Scientist: The target is a RidA family protein from Actinoplanes.

Target sequence: MIEKFNPATVHEPPGYSHVTISSAGRLAHLAGQCPLDLDGKVVGEPGDFDAQTDQVIANCLAVLAAAGAEPGDVVRSVIYVVSSETAVLASVWDRLNASPLAPAFGTASTLLGVAALGFGGQLVEIDLTAALA

Starting minibinder: GNVDLRGLRLRVIAVLRAVDDDGEPLPAVVYYDVDRKDFIVYYDGDFYRFDEDEAYDFLYENVLKYIDR

Co-folded model of the target and the binder:
């Protein structure tokens, strides 16, 4: 059972939850998922946030499934975006929430801009923790 | 679903975004299995394995027709 709630003493979050509580005895901790294809190459043309976001979505779904989890089992998410512009962060957030991975972001979530990620040209990375049955 | 993804080599083809007539999301992900040369579709919380024609028919009936309208 996963409990999500927003205390009335804190602002209403736009789409995420302030708190997620899990009673699961097992957790799946995913490595930060990167926009790499099967050949280990960052997808898309340089600066293509949309192509990279879509690759990360698909990679997250596949890794969750391999761990025995669905997006709705996610209890914590962190979204890293290479940008100092909040409009770019919002665009990535909106694309995630329009995707099959969207239930992962109704949880306790952090969205932040960073100066760089680990692979050359990488613009997006997502950490997920999921509660297993 | 019934598809075990462990050990599969999958290439991401598309992340699809549609909305039904009630405004509810109909997103899907399409993967190509490079070894079997067929497709895996994630839709409505499940993974399905299809050949090319089956994948197109499934995607059209559940997702693509809402994009093309």
């Amino acid at each position: 059972m996963i409990e999500k709630f927003n205390p009335a003493t804190v602002h209403e979050p736009p789409g995420y939850s302030h708190v997620t509580i899990s009673s699961a005895g097992r957790l799946a901790h995913l490595a930060g998922q990167c926009p790499l294809d099967l050949d280990g190459k960052v997808v898309g043309e340089p600066g293509d946030f949309d192509a990279q976001t879509d690759q990360v979505i698909a990679n997250c779904l596949a890794v969750l499934a391999a761990a025995g989890a669905e997006p709705g089992d996610v209890v914590r998410s962190v979204i890293y975006v290479v940008s100092s512009e909040t409009a770019v962060l919002a665009s990535v957030w909106d694309r995630l929430n329009a995707s099959p991975l969207a239930p992962a972001f109704g949880t306790a979530s952090t969205l932040l801009g960073v100066a760089a990620l680990g692979f050359g040209g990488q613009l997006v990375e997502i950490d997920l923790t999921a509660a297993l049955a | 679903g019934n598809v075990d993804l462990r050990g599969l080599r999958l290439r991401v083809i598309a992340v699809l975004r549609a909305v039904d007539d009630d405004g509810e999301p109909l997103p899907a992900v399409v993967y190509y299995d490079v070894d079997r040369k067929d497709f895996i579709v994630y839709y409505d919380g499940d993974f399905y394995r299809f050949d090319e024609d089956e994948a197109y028919d499934f995607l059209y009936e559940n997702v693509l027709k809402y994009i093309d309208r």

Every structure and binding outcome here comes from computation, with no measurement behind it.

With leucine in place of both Arg6 and Tyr31 in the binder, how does predicted binding compare with the starting design?

Colleague: It is worse, so the start remains the current lead. Arg6, in a loop, rests against the target's Ala66, while Tyr31, on strand 2, touches the target's Ala58 and hydrogen-bonds to its backbone. Leucine's side chain cannot make that bond. The candidate has no reliable placement, though, and either substitution could be responsible.

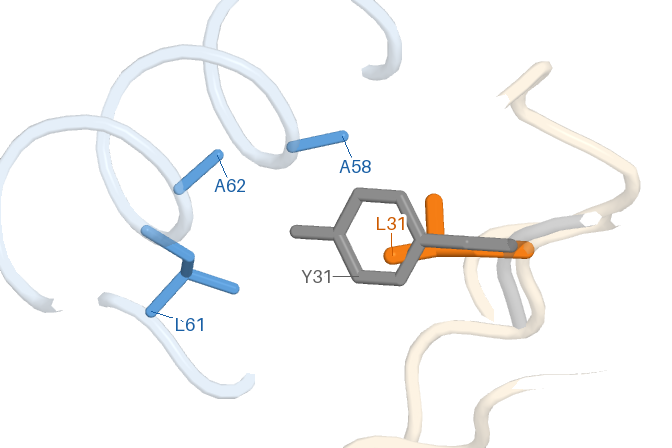
Leucine in place of Tyr31 near Ala58, Leu61 and Ala62, with the old side chain gray, the new one orange and target residues blue. Each close-up shows one of several predicted models, with close polar atoms joined by dashes; a bond that most other predictions lack is treated as absent in the text.

Scientist: Suppose I order glutamine in place of binder Leu10. Should it bind better or worse?

Colleague: Far worse, by prediction. Leu10, on strand 1, only grazes the target's Leu38, yet with glutamine no dependable complex emerges. So light a contact hardly explains that. Perhaps leucine supports the binder's own fold.

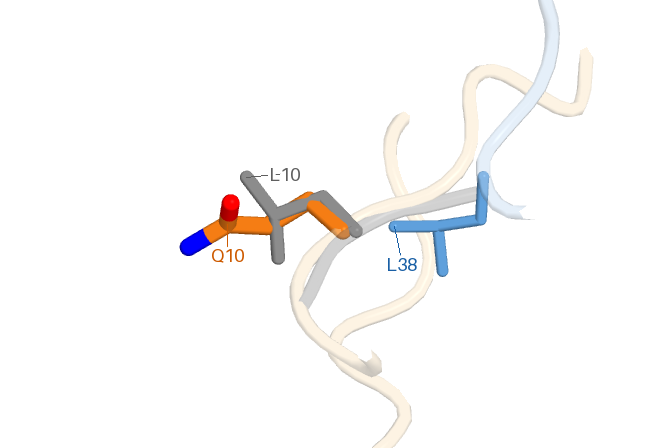
Glutamine in place of Leu10 near target Leu38, laid onto the earlier pose.

Scientist: If the binder takes glutamine in place of Val12 and isoleucine in place of Tyr31, do we lose affinity?

Colleague: Yes, predicted affinity falls sharply. Val12, on strand 1, lies against the target's helical Gln55 and Ala58. Glutamine is longer and more polar, and isoleucine lacks tyrosine's hydroxyl for bonding to Ala58. The pose becomes uncertain, and this candidate cannot separate the two effects.

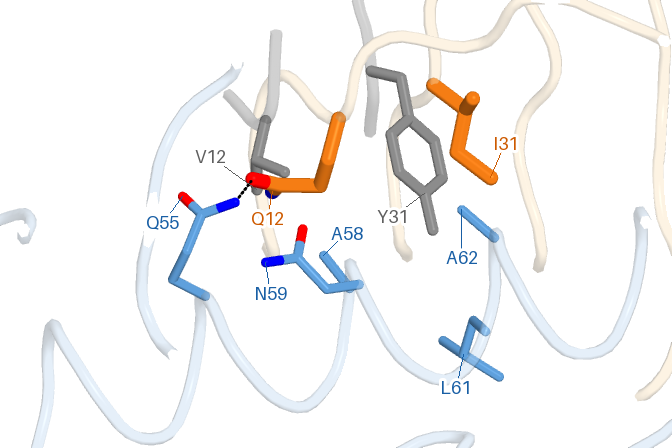
Glutamine in place of Val12 and isoleucine in place of Tyr31, with target Gln55, Ala58, Asn59, Leu61 and Ala62.

Scientist: How does alanine in place of binder Val29 compare with the current lead?

Colleague: It is predicted to bind better and becomes the current lead. Valine, on strand 2, presses against the target's Ala58, Leu61 and Pro100, whereas alanine just brushes the last two. Binder Leu5 also loses touch with target Ala65. Reduced contact doesn't explain a gain, but the branched valine may be crowding this spot.

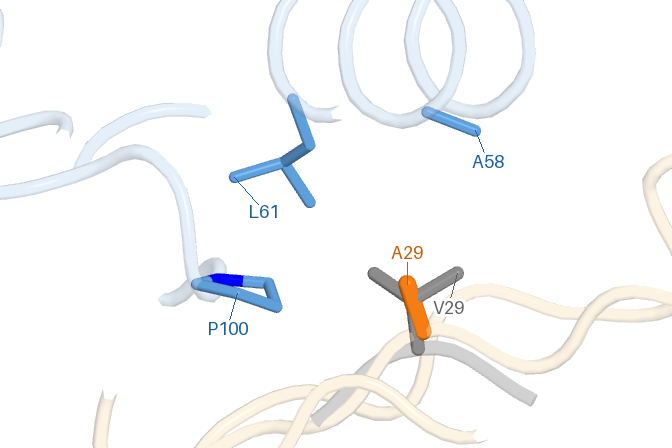
Alanine in place of Val29, with target Ala58, Leu61 and Pro100.

Scientist: Would serine in place of binder Pro27 be a better or worse one to order?

Colleague: Better; modelled binding improves, and the current lead now carries Ser27 along with Ala29. Both proline and serine sit against the target's loop at Ser99 and Pro100, and binder Leu5 regains target Ala65. With the local partners unchanged, my inference is that a small, less rigid residue lets strand 2 settle more comfortably.

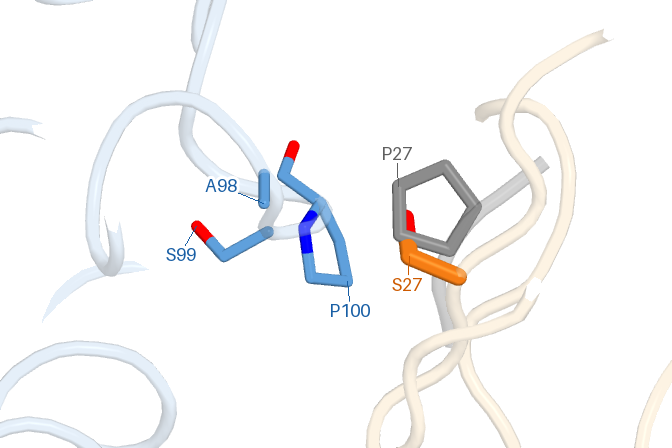
Serine in place of Pro27, with target Ala98, Ser99 and Pro100.

Scientist: Does asparagine in place of the binder's Ala28 cost affinity?

Colleague: Yes, a great deal in the prediction. Either residue at this strand 2 position only skims the target's Pro100, so the contacts leave the loss unexplained. There may be little room for a larger side chain.

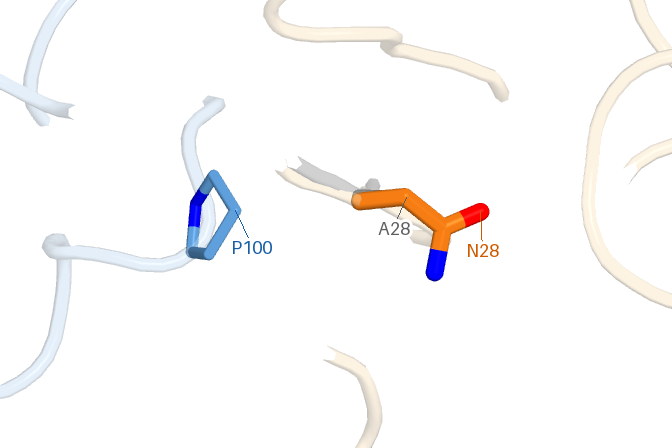
Asparagine in place of Ala28, beside target Pro100.

Scientist: How does the binder fare with glutamine in place of Arg9 and lysine in place of Tyr31?

Colleague: It is predicted to bind far worse than the current lead, with no trustworthy pose. Arg9, in a loop, leans on the target's Leu38, and glutamine has less reach. Lysine swaps the aromatic ring for a charge beside the target's nonpolar Ala58. Every candidate replacing Tyr31 has lost ground, but each also carries another substitution.

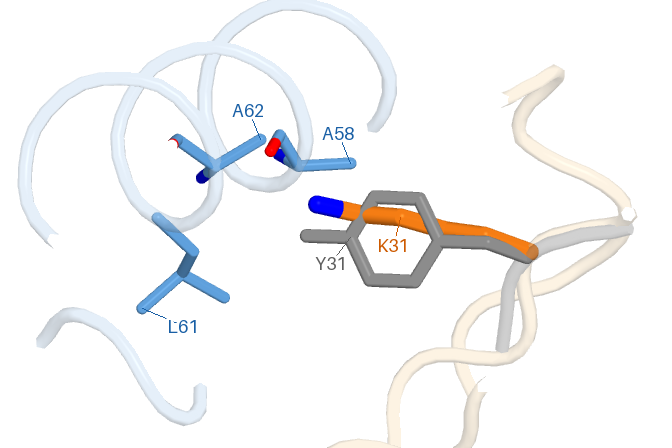
Lysine in place of Tyr31, laid onto the earlier pose, with target Ala58, Leu61 and Ala62.

Scientist: I'm weighing asparagine in place of binder Arg11. Better or worse?

Colleague: Neither; computed binding is about the same, and the current lead stays. Arginine and asparagine alike make only glancing contact from strand 1 to the target's Leu38, which suggests that length and positive charge are dispensable here.

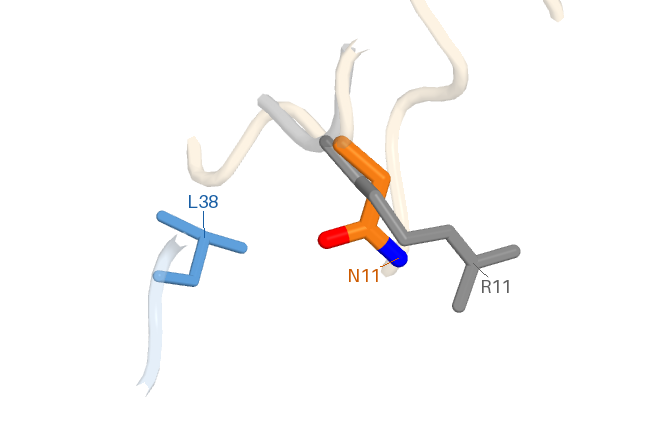
Asparagine in place of Arg11, near target Leu38.

Scientist: With methionine in place of binder Ser27, do we lose affinity?

Colleague: Yes, predicted affinity falls. Methionine keeps serine's contacts with the target's Ser99 and Pro100 and adds Ala98, whose backbone also gains a hydrogen bond from binder Arg17. Those additions don't account for a loss. Since serine outperforms both proline and methionine, this position seems to prefer something small and polar.

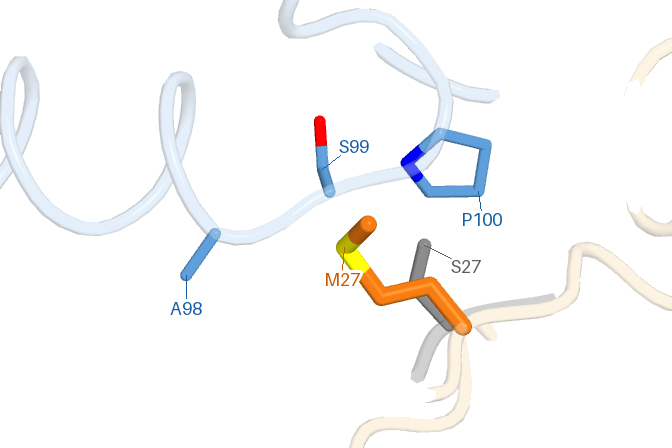
Methionine in place of Ser27, with target Ala98, Ser99 and Pro100.

Scientist: How does isoleucine in place of binder Arg17 compare?

Colleague: It is predicted to bind comparably, so Arg17 stays. From strand 1, arginine forms a salt bridge with the target's Asp54 and a hydrogen bond to the backbone of its Arg95, but also brings positive charge close to that arginine. Isoleucine gives up both bonds, keeps contact with target Arg95 and Ala98, and adds Ser99. Relief from repulsion and the added packing may offset the lost bonds.

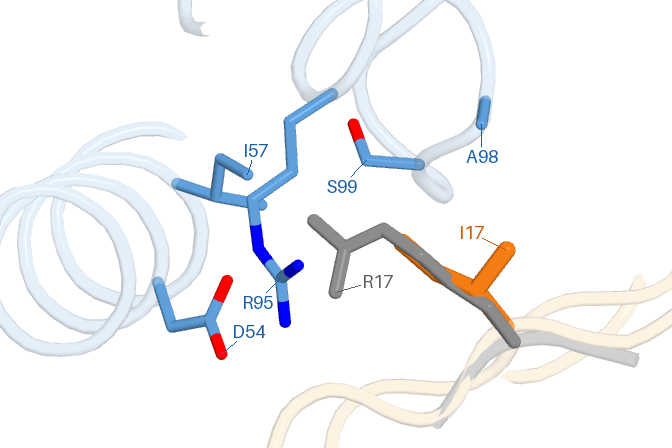
Isoleucine in place of Arg17, with target Asp54, Ile57, Arg95, Ala98 and Ser99.

Scientist: What if I order the binder with alanine in place of Val15 and leucine in place of Ala28?

Colleague: Expected binding drops steeply, and the binder adopts a different pose. Val15, on strand 1, meets the target's Asp54 and Ile57, but alanine reaches only Asp54. Leu28 has no consistent target contact, where alanine brushed Pro100. Lost packing at one position or added bulk at the other could be the cause.

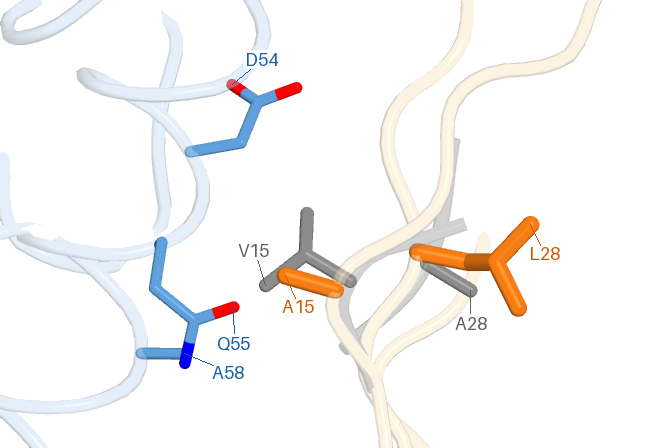
Alanine in place of Val15 and leucine in place of Ala28, with the old binder laid onto the new pose beside target Asp54, Gln55 and Ala58.

Scientist: Do we give up affinity with serine in place of binder Arg11?

Colleague: No, predicted affinity holds about level, and the current lead is unchanged. Serine retains arginine's faint contact with the target's Leu38. As with asparagine, a shorter polar residue appears sufficient.

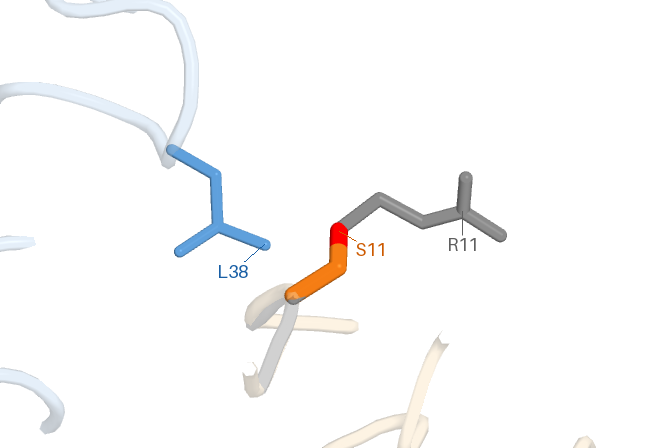
Serine in place of Arg11, near target Leu38.

Scientist: How does threonine in place of binder Val15 measure up?

Colleague: It is predicted to bind far worse. Threonine has nearly valine's shape, with a hydroxyl replacing a methyl. It still touches the target's Asp54 but loses Ile57, and binder Arg17 loses its hydrogen bond to the backbone of target Arg95. This lone substitution suggests the site needs nonpolar character as well as the right size.

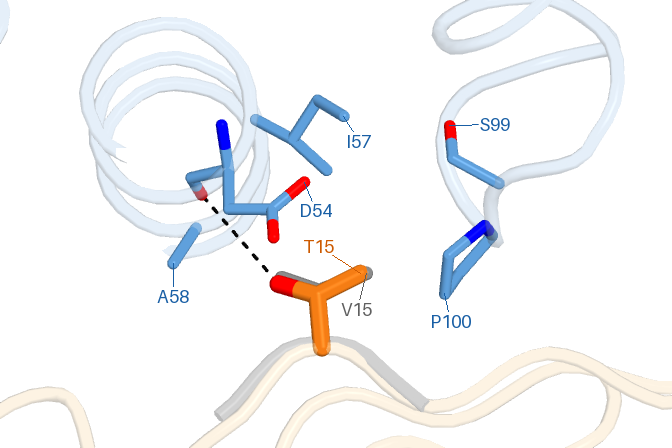
Threonine in place of Val15, with target Asp54, Ile57, Ala58, Ser99 and Pro100.

Scientist: Consider ordering isoleucine in place of binder Leu5 with tyrosine in place of Arg17. Better or worse?

Colleague: Better in the prediction, and both substitutions enter the current lead. Ile5, in a loop, covers the target's Ala62 and Ala65 just as leucine does. Tyr17 trades the salt bridge for hydrogen bonds to the target's Asp54 and Arg95, and lies against both, plus Ala98 and Ser99. Binder Val15 shifts from target Ile57 to Pro100. Tyrosine plausibly offers polar bonds without arginine's repulsion, but neither substitution appears alone, so the credit cannot be assigned.

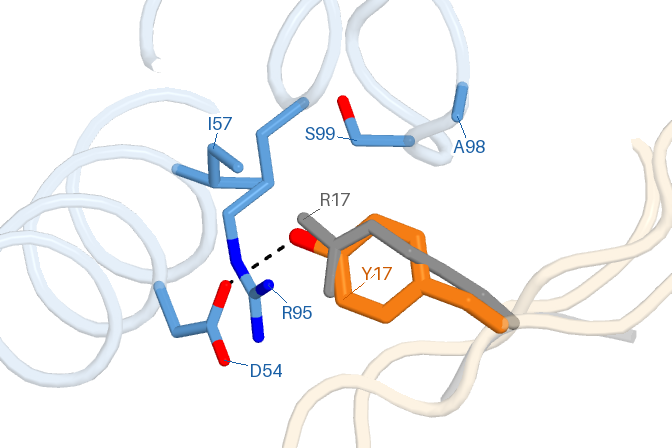
Tyrosine in place of Arg17, with target Asp54, Ile57, Arg95, Ala98 and Ser99.

Scientist: Is affinity lost with leucine in place of binder Arg11?

Colleague: Yes, the predicted loss is large, and the complex no longer has a convincing arrangement. Arginine's marginal contact with the target's Leu38 doesn't explain it. Asparagine and serine are tolerated in the previous lead, so this position may need to stay polar, perhaps because it faces solvent.

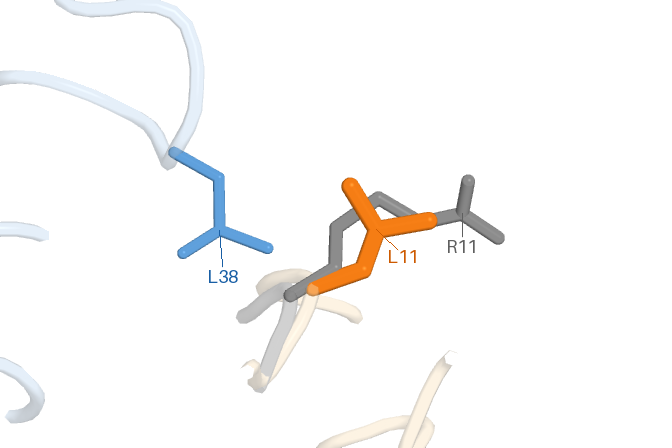
Leucine in place of Arg11 near target Leu38, laid onto the earlier pose.

Scientist: How does glutamine in place of binder Val12, by itself, compare with the current lead?

Colleague: Predicted binding is far worse, and the binder's placement is unresolved. Valine's compact nonpolar side chain likely suits the helix surface at the target's Gln55 and Ala58 better than a long amide does. This substitution is damaging alone, so the earlier candidate that pairs it with Ile31 says little about Tyr31.

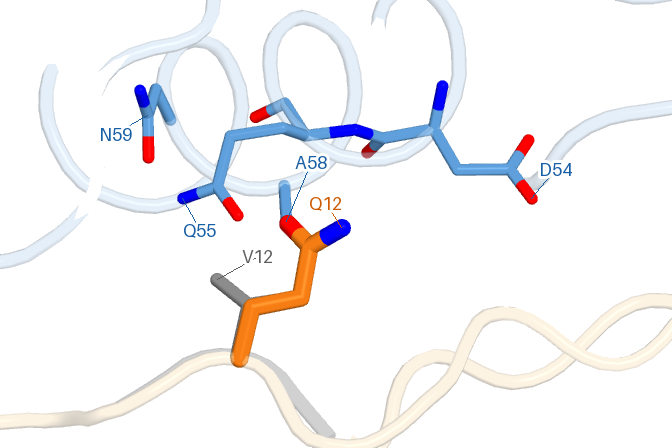
Glutamine in place of Val12, laid onto the earlier pose, with target Asp54, Gln55, Ala58 and Asn59.

Scientist: Would a binder with serine in place of Leu10 and lysine in place of Tyr42 be better or worse to order?

Colleague: Much worse, as modelled, with no credible docking. Tyr42, on strand 3, covers the target's Leu61 and Pro100, a nonpolar patch ill suited to lysine's charge. But serine removes the leucine near target Leu38, and a polar residue there is already harmful alone, so either substitution may be to blame.

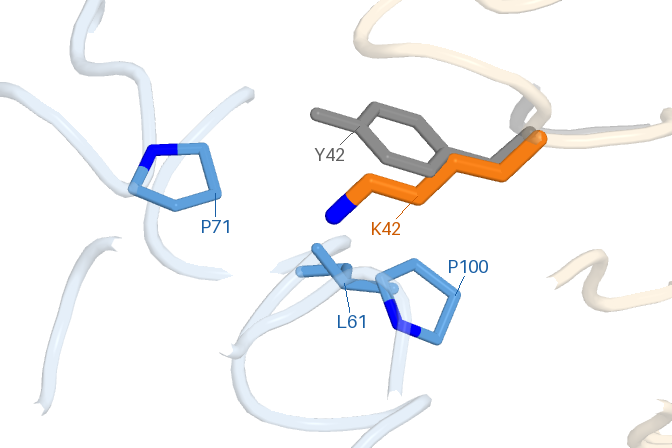
Lysine in place of Tyr42, with target Leu61, Pro71 and Pro100.

Scientist: Which design comes out best overall?

Colleague: The one carrying Ile5, Tyr17, Ser27 and Ala29. It is predicted to bind far better than the start, with a confidently modelled interface in which Ser27 also hydrogen-bonds to the backbone of target Ala98.

Final sequence: GNVDIRGLRLRVIAVLYAVDDDGEPLSAAVYYDVDRKDFIVYYDGDFYRFDEDEAYDFLYENVLKYIDR

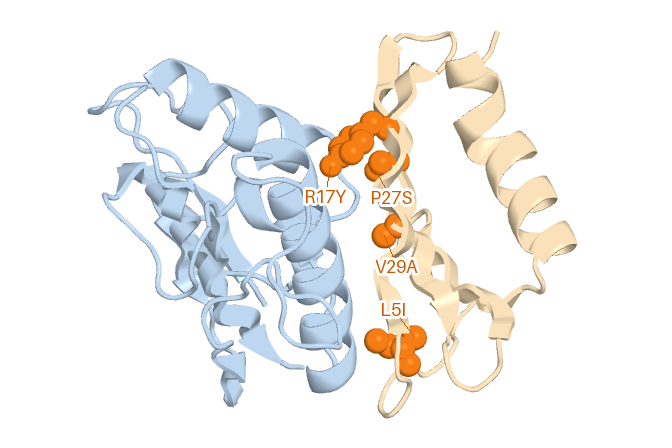
The whole final complex, with the target pale blue, the binder pale orange and side chains that differ from the start as orange spheres.

Scientist: What does this target want from a binder?

Colleague: The predictions favor compact nonpolar side chains along its helix: binder Val12 against target Gln55 and Ala58, Val15 by Asp54 and Pro100, and Ile5 over Ala62 and Ala65. Binder aromatics cover the neighboring surface, with Tyr31 bonding to the target's Ala58 backbone, Tyr42 on Leu61 and Pro100, and Phe47 on Leu61 and Ala65, though none is changed in isolation. At the edges, binder Arg6 meets target Ala66 and Val34 meets Leu38.

Between the target's Asp54 and Arg95, the best design has a neutral, hydrogen-bonding tyrosine at binder position 17, and a salt bridge appears unnecessary. Near the target's Ser99 and Pro100, the predictions favor small binder residues: serine at 27 and alanine at 28 and 29. They argue against extra bulk there, against polar residues at binder positions 10, 12 and 15, and against leucine at 11, where polar side chains are tolerated.